The target is a YCII-related domain-containing protein from Mycobacterium: MSTSAHQSALGVGHEVLYFVFSELAGQEPDAIFARLDDHLKFLSQLSSDGILVMGGPLETAEGANSGNGIYVVRAESLAAAEQIVARDPLHQSGIRIPRVNRWNRKKDWSTLPGPGERPWSS

The starting binder is an antibody Fv with a heavy chain (HC) and a light chain (LC): VH: QVQLLESGGKLVKPGGSLRLSCAASGFFFFDFTMIWIRQAPGKGLEWISYISPGGREKIYADSLMGRFTISRDNAKNSLYLQMNSLRTEDTAVYYCARVFEWWLSKKSRIYMVNHWGQGTLVTVSS VL: DIVMTQSPLSLPVTPGEPASISCRSSQSALNENGRNLLEWYLQKPGQSPQLLIYLSKPSNSGVPDRFSGSGSGTDFTLKISRVEAEDAGVYYCMQSLEWPLTFGGGTKVEIK

Predicted complex (target, then binder):
Amino acid sequence: MSTSAHQSALGVGHEVLYFVFSELAGQEPDAIFARLDDHLKFLSQLSSDGILVMGGPLETAEGANSGNGIYVVRAESLAAAEQIVARDPLHQSGIRIPRVNRWNRKKDWSTLPGPGERPWSS
Amino acid sequence: QVQLLESGGKLVKPGGSLRLSCAASGFFFFDFTMIWIRQAPGKGLEWISYISPGGREKIYADSLMGRFTISRDNAKNSLYLQMNSLRTEDTAVYYCARVFEWWLSKKSRIYMVNHWGQGTLVTVSS
Amino acid sequence: DIVMTQSPLSLPVTPGEPASISCRSSQSALNENGRNLLEWYLQKPGQSPQLLIYLSKPSNSGVPDRFSGSGSGTDFTLKISRVEAEDAGVYYCMQSLEWPLTFGGGTKVEIK
Repeated sequence: MSTSAHQSALGVGHEVLYFVFSELAGQEPDAIFARLDDHLKFLSQLSSDGILVMGGPLETAEGANSGNGIYVVRAESLAAAEQIVARDPLHQSGIRIPRVNRWNRKKDWSTLPGPGERPWSS
Repeated sequence: QVQLLESGGKLVKPGGSLRLSCAASGFFFFDFTMIWIRQAPGKGLEWISYISPGGREKIYADSLMGRFTISRDNAKNSLYLQMNSLRTEDTAVYYCARVFEWWLSKKSRIYMVNHWGQGTLVTVSS
Repeated sequence: DIVMTQSPLSLPVTPGEPASISCRSSQSALNENGRNLLEWYLQKPGQSPQLLIYLSKPSNSGVPDRFSGSGSGTDFTLKISRVEAEDAGVYYCMQSLEWPLTFGGGTKVEIK
């Protein structure tokens, strides 16, 4: 059986989120302008609802706007995340196609044990 | 529903001062370049001023440098134009507008003026 | 500043007929990637301007297929294949190559 919707199998130092890679379906990068304001409104609503964690547009290696973006959402399951993401106007229009993955974000990078950690401390 | 609403236009005597305001809603105002464009009665469109999203970069039409000051308050989603030493040729409808900047390369951007306010009329007359 | 010159100043058109509007820039509007940084705006009577064409592309946010932009470098044309009553208004070209952004003088399209 899978882990709970909110708990990573990798332990409490990780959290389960859903990573969205939103890529053009073969159009020129500026095709997104047809739905861009609706897309930003959609993401703003997700943020207000506590669903959107982060996101933004991607650049090419040459520093151009790629027309692609990423964002991260909270959801009860991969299927629930896919349903949220399907409402994105850029996905509904077919301008972009999303790939949604369950993401085990590591939160705790601070705890590597050392030999005696503080040999001088009390 | 992106909205831009100008206010403050009125009749002012030559040499006077006036401050225009533009209230923005329906988008992340703090992420967008904003501009002022004016249109004298029966005439064409003239860009007059630009302000970057953070407010750090400001550009003015050459003929207006020194008399007009653009500013923004991102906490209030508001854009301003302070107009001093007004002249009769400043009579126009003043539009605030949102600019979408799109990077085509490291060196090249396109500037799309994709949302305009309804405009506010400034009349400069004796 | 880049000067944008439009012609004609006024263009009366019978509904269903084509219309063509010319715009010339005082210097090339091509960027280093071969893209024309020229846009067309429509100001319908009593309204604010709206973006119609960018990057010489005919469609943006519900722009009908009857509108098309063409041209390169310094010479640009906006064409309307079959003019409709709602196409009435003043059309402006604008260069987006450098600040200050500059507009053409406008072409008033009137439906007869």

The site combines a helical stretch of the target, from P29 to S44, with a loop around E62 to G67. At the start, HC F100, W102 and M112 in CDR-H3 gather around target F33, and HC W103 lies against the loop. HC R98 forms a salt bridge with target D37, and LC K57 forms one with target D30. Numbering runs sequentially along each chain, and residues without an HC or LC label are the target's.

All structures and binding outcomes here are computed, not measured. Each mutant is compared with the working design, which is initially the starting Fv.

What does LC E98Q do to binding?

Prediction: Affinity is essentially unchanged, and the mutation is not kept. Neither glutamate nor glutamine at this CDR-L3 position makes lasting contact with the target, so removing the charge probably has little to act on.

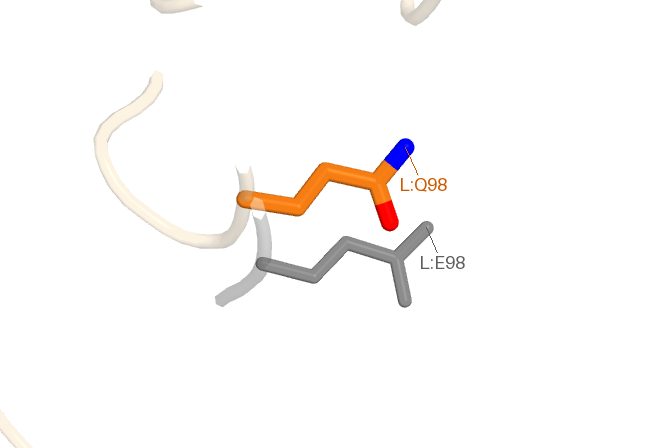
LC E98Q, with no target residue near enough to draw; close-ups show old side chains in gray, new ones in orange and target residues in blue. Here and below, any dashes link polar atoms that lie close in one sampled model; only those that persist from model to model count as bonds in the text.

How does a mutant combining HC F28V, P53D and W103S fare?

Prediction: Affinity is higher, and this becomes the working design. In CDR-H1, HC F28 rested on target S44, whereas valine meets L40 and K41, and HC F32 now reaches L40 too. HC S103 gives up tryptophan's packing against N65 but retains the A64 contact and the backbone hydrogen bond to N65. HC position 53 stays clear of the target. Better nonpolar packing around L40 may help, but no mutation can be credited individually.

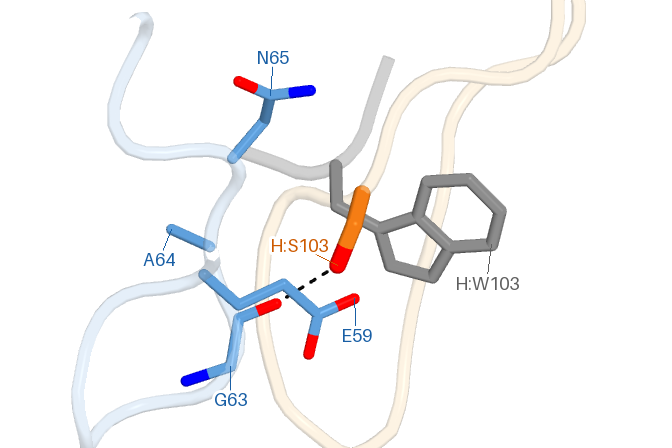
HC W103S beside target E59, G63, A64 and N65.

Suppose CDR-H3 receives HC W102M. What follows?

Prediction: Affinity holds roughly level, so tryptophan stays. Methionine preserves the contacts with target P29, D30, F33 and N65 and adds I32, suggesting that a flexible nonpolar chain can stand in for the ring. The binder moves, bringing HC L104 to P29 and HC I110 to D30, while HC F32 leaves L40 and HC K106 leaves E62. These changes may cancel.

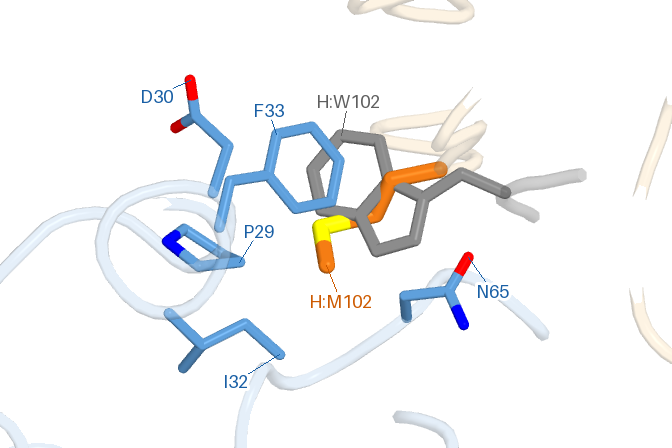
HC W102M among target P29, D30, I32, F33 and N65.

What is the effect of HC K106M?

Prediction: There is no appreciable change in affinity, and lysine is retained. Both residues lie against target E62 and hydrogen-bond to it backbone to backbone, with methionine also touching G63. The lysine forms no salt bridge here, which may be why its charge is dispensable.

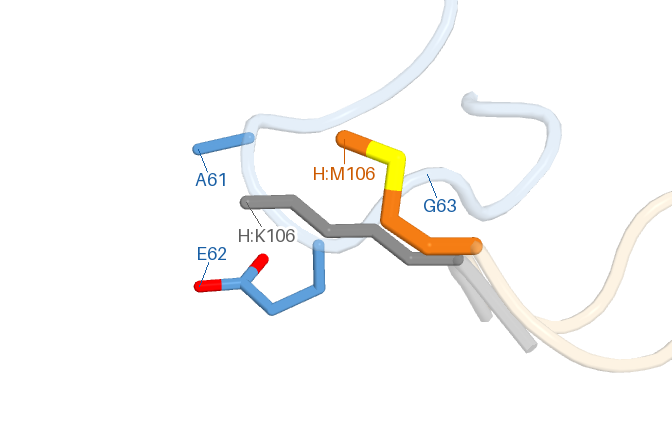
HC K106M near target A61, E62 and G63.

What happens with HC S103T, HC L104V and LC K57G together?

Prediction: Affinity is lower, and the mutant is set aside. HC T103 preserves serine's contacts, and HC V104, like leucine, only grazes target A64. Glycine at LC 57 in CDR-L2, however, removes a salt bridge to D30. The binder resettles with LC R35 pairing with D30 instead, and HC K106 loses its hydrogen bond to E62. Losing the LC lysine is a plausible cause, though it is not tested alone.

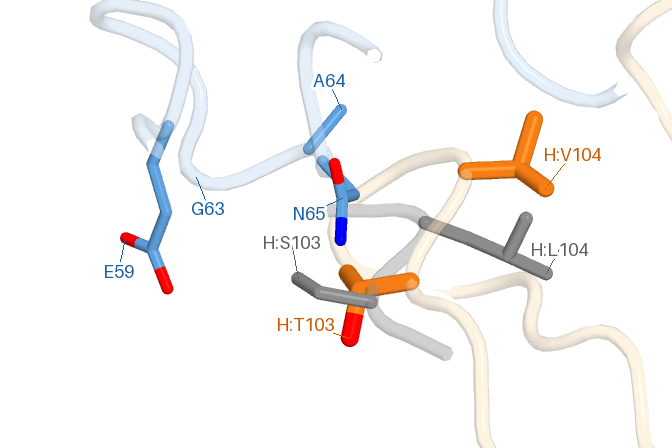
HC S103T and L104V with target E59, G63, A64 and N65.

How does the design respond to HC V28I, F32Y and S105P?

Prediction: Affinity falls sharply, with no reliable bound arrangement, and none of these mutations is kept. In the working design, HC V28 and F32 both lie against target L40, while HC S105 skims the E62 to A64 loop. Larger side chains might crowd the helix, or proline might distort CDR-H3, but the cause cannot be singled out.

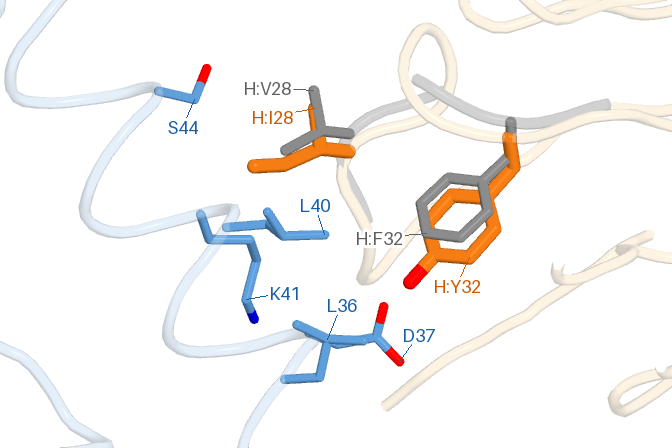
HC V28I and F32Y, overlaid on the working design's pose, near target L36, D37, L40, K41 and S44.

What comes of combining HC D53S, W102F and S103W?

Prediction: This mutant has much lower affinity and is dropped. HC position 53 remains away from the target, HC F102 keeps tryptophan's partners and adds I32, and HC W103 regains its packing against N65. The light chain gains contacts with D30, while the hydrogen bond from HC K106 to E62 disappears. These contacts do not explain so large a loss.

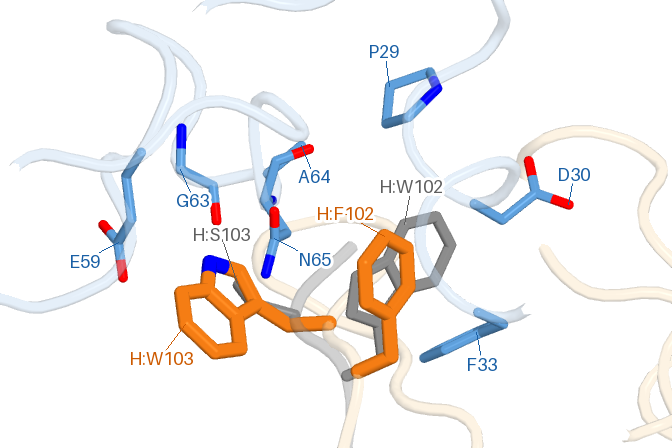
HC W102F and S103W with target P29, D30, F33 and the loop residues G63 to N65.

What does HC S103D do on its own?

Prediction: Affinity is far lower, and no dependable complex emerges, so serine stays. Serine, threonine and tryptophan are all uncharged, and all maintain the backbone hydrogen bond to target N65. Aspartate brings a negative charge toward a loop that already carries E59 and E62, so repulsion or the cost of burying that charge is a likely explanation.

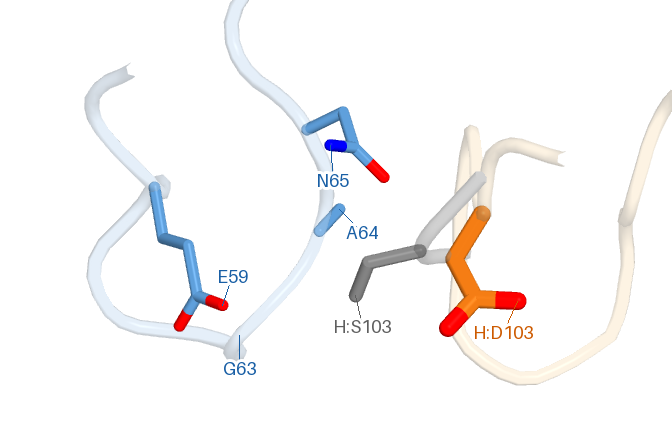
HC S103D beside target E59, G63, A64 and N65.

How does HC F100Y compare with the working design?

Prediction: The two are comparable in affinity, and phenylalanine remains. Either ring sits against target F33 and L36, and the added hydroxyl finds no hydrogen-bond partner on the target. A new bond from the HC G26 backbone to K41 brings no evident benefit.

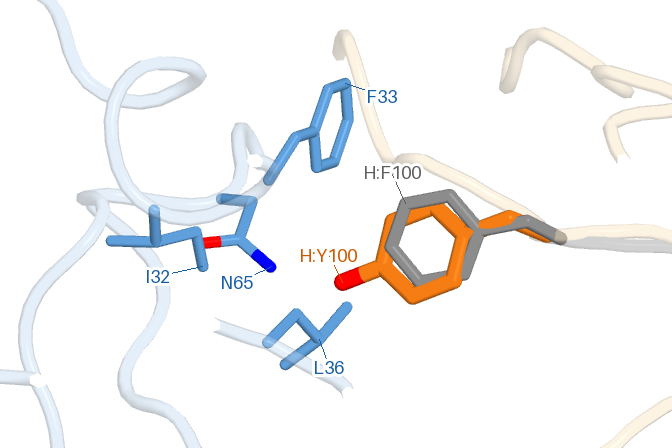
HC F100Y with target I32, F33, L36 and N65.

And what about HC F100P at the same position?

Prediction: A steep drop in affinity rules this mutant out, and its placement on the target is uncertain. Proline lacks the aromatic ring that covers target F33 and L36, and it also restricts the backbone. Either effect could explain why it differs from phenylalanine and tyrosine.

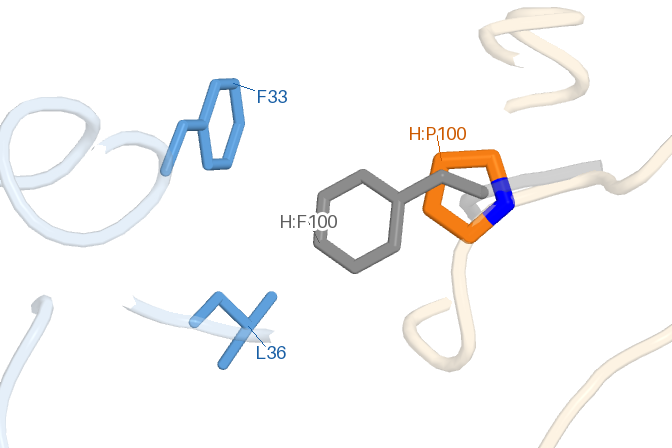
HC F100P, overlaid on the working design's pose, near target F33 and L36.

What results when HC W102M is joined by HC M112L and LC S59A?

Prediction: Affinity rises, and all three mutations enter the working design. HC M102 again adds target I32, with the same repositioning seen when it is tried alone. HC L112 takes over methionine's contact with F33, and LC A59 brushes F33 and A34, where serine had no lasting contact. Since HC W102M alone is neutral, the gain probably involves one or both of the others, perhaps through a snugger nonpolar surround for F33.

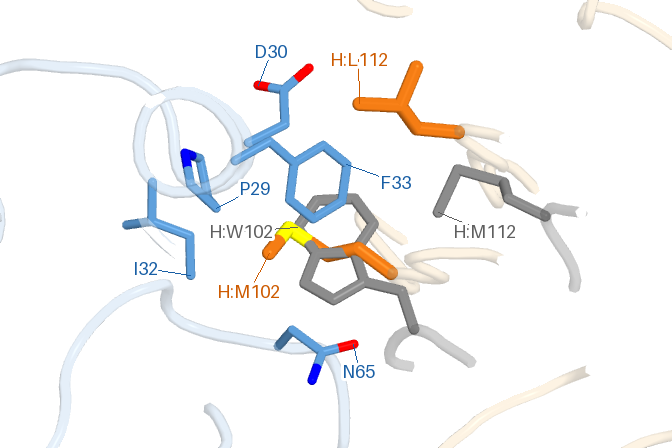
HC W102M and M112L around target P29, D30, I32, F33 and N65.

What do HC E101D, I110Y and L112F do together?

Prediction: They lower affinity greatly and leave no trustworthy binding mode, so the working design stands. All three original residues border target F33: HC E101 lightly, HC L112 directly, and HC I110 while also meeting D30. Two new aromatic rings may overfill this space, although the shortened acidic side chain could also contribute.

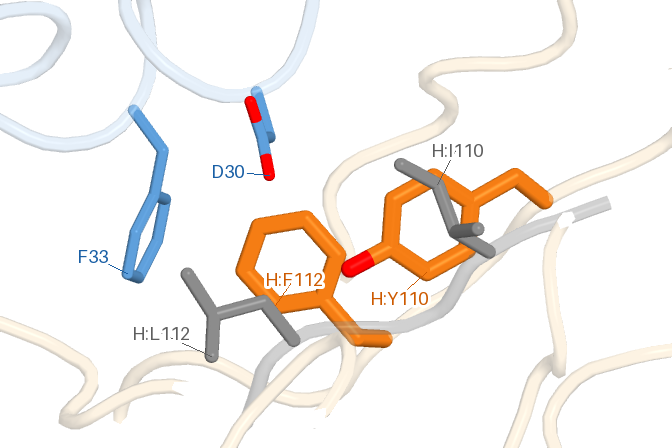
HC I110Y and L112F beside target D30 and F33.

What is the consequence of HC D31Y in CDR-H1?

Prediction: Higher affinity makes this the new working design. Aspartate had no lasting contact, whereas tyrosine lies against target L36 and L40. As the binder adjusts, HC V28 picks up L40 and HC F32 picks up L36, while HC L104 leaves P29 and HC I110 leaves D30. An aromatic ring probably suits these leucines much better than a short, charged side chain.

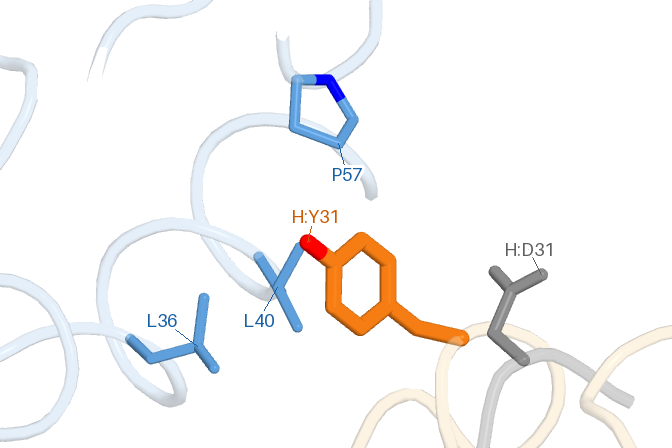
HC D31Y with target L36, L40 and P57.

What changes with HC I110L?

Prediction: Affinity goes up, and leucine is carried forward. Isoleucine touched target F33, while leucine, branching farther from the backbone, meets D30 instead. The binder reorients so that HC Y31 reaches P57 and hydrogen-bonds to N65, and HC F100 adds I32, although HC M102 lets go of D30 and F33. The benefit may therefore come largely from a better fit elsewhere in the interface.

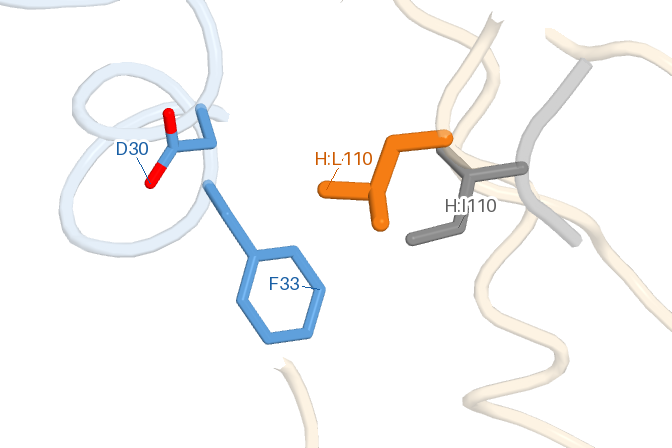
HC I110L near target D30 and F33.

Where do HC F100M, HC L110V and LC K57R leave the design?

Prediction: Affinity is substantially lower, and the mutations are discarded. HC M100 still meets target F33 and L36 but loses I32, and the shorter HC V110 no longer reaches D30. LC R57 preserves the salt bridge to D30. The complex rearranges, separating HC Y31 from P57 and N65. The two heavy-chain mutations are the likelier causes, though neither is isolated.

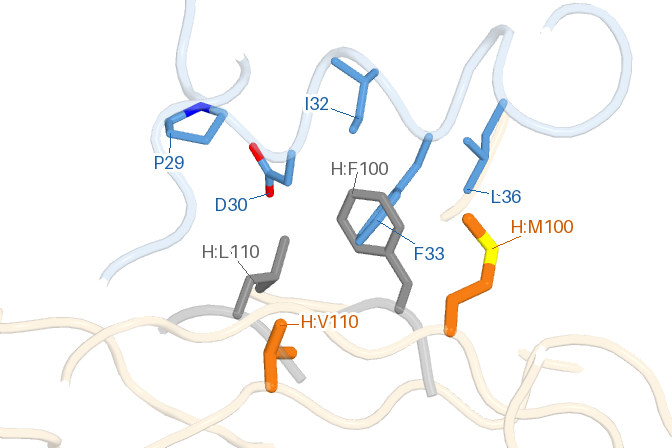
HC F100M and L110V with target P29, D30, I32, F33 and L36.

What does HC Y31A do?

Prediction: The mutant's affinity is lower, so tyrosine stays. Alanine only skims target L40, giving up L36, P57 and the hydrogen bond to N65. Since both aspartate and alanine do less well here, tyrosine's value appears to lie in its own contacts, beyond simply removing a negative charge.

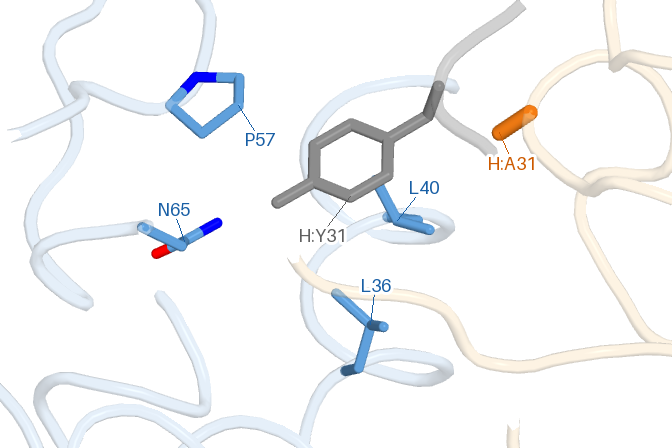
HC Y31A beside target L36, L40, P57 and N65.

The best design overall carries HC F28V, D31Y, P53D, W102M, W103S, I110L and M112L, plus LC S59A. Its predicted affinity is far higher than that of the starting Fv, and its interface is modelled with confidence.

Its sequence is: VH: QVQLLESGGKLVKPGGSLRLSCAASGFVFFYFTMIWIRQAPGKGLEWISYISDGGREKIYADSLMGRFTISRDNAKNSLYLQMNSLRTEDTAVYYCARVFEMSLSKKSRLYLVNHWGQGTLVTVSS VL: DIVMTQSPLSLPVTPGEPASISCRSSQSALNENGRNLLEWYLQKPGQSPQLLIYLSKPANSGVPDRFSGSGSGTDFTLKISRVEAEDAGVYYCMQSLEWPLTFGGGTKVEIK

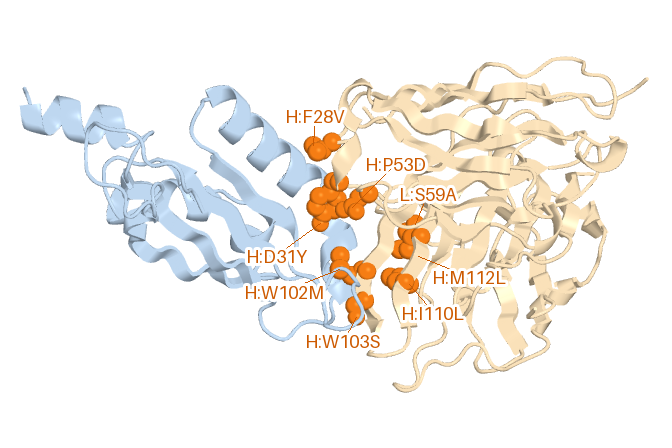
The whole final complex, with the target in pale blue, the binder in pale orange and side chains that differ from the start as orange spheres.

The predictions favor a binder that covers the target's nonpolar helical face. Target I32, F33 and L36 are best served by an aromatic ring at HC 100, with HC L112, LC L51 and LC Y54 also surrounding F33. Tyrosine at HC 31 spans L36, L40 and P57 and hydrogen-bonds to N65, supported on the helix by HC V28 and F32. Methionine or tryptophan suits HC 102, and leucine is preferred to isoleucine at HC 110.

Around this core, the favored design places positive charges opposite the target's aspartates, with HC R98 at D37 and LC R35 and K57 at D30. It holds the target loop through backbone hydrogen bonds, including one to N65 from the small, uncharged HC S103. The clearest things to avoid are aspartate at HC 103, proline at HC 100 and the loss of tyrosine at HC 31. Extra bulk at HC 110 and 112 and removal of the LC K57 charge also look unfavorable, though that evidence comes only from combined mutations.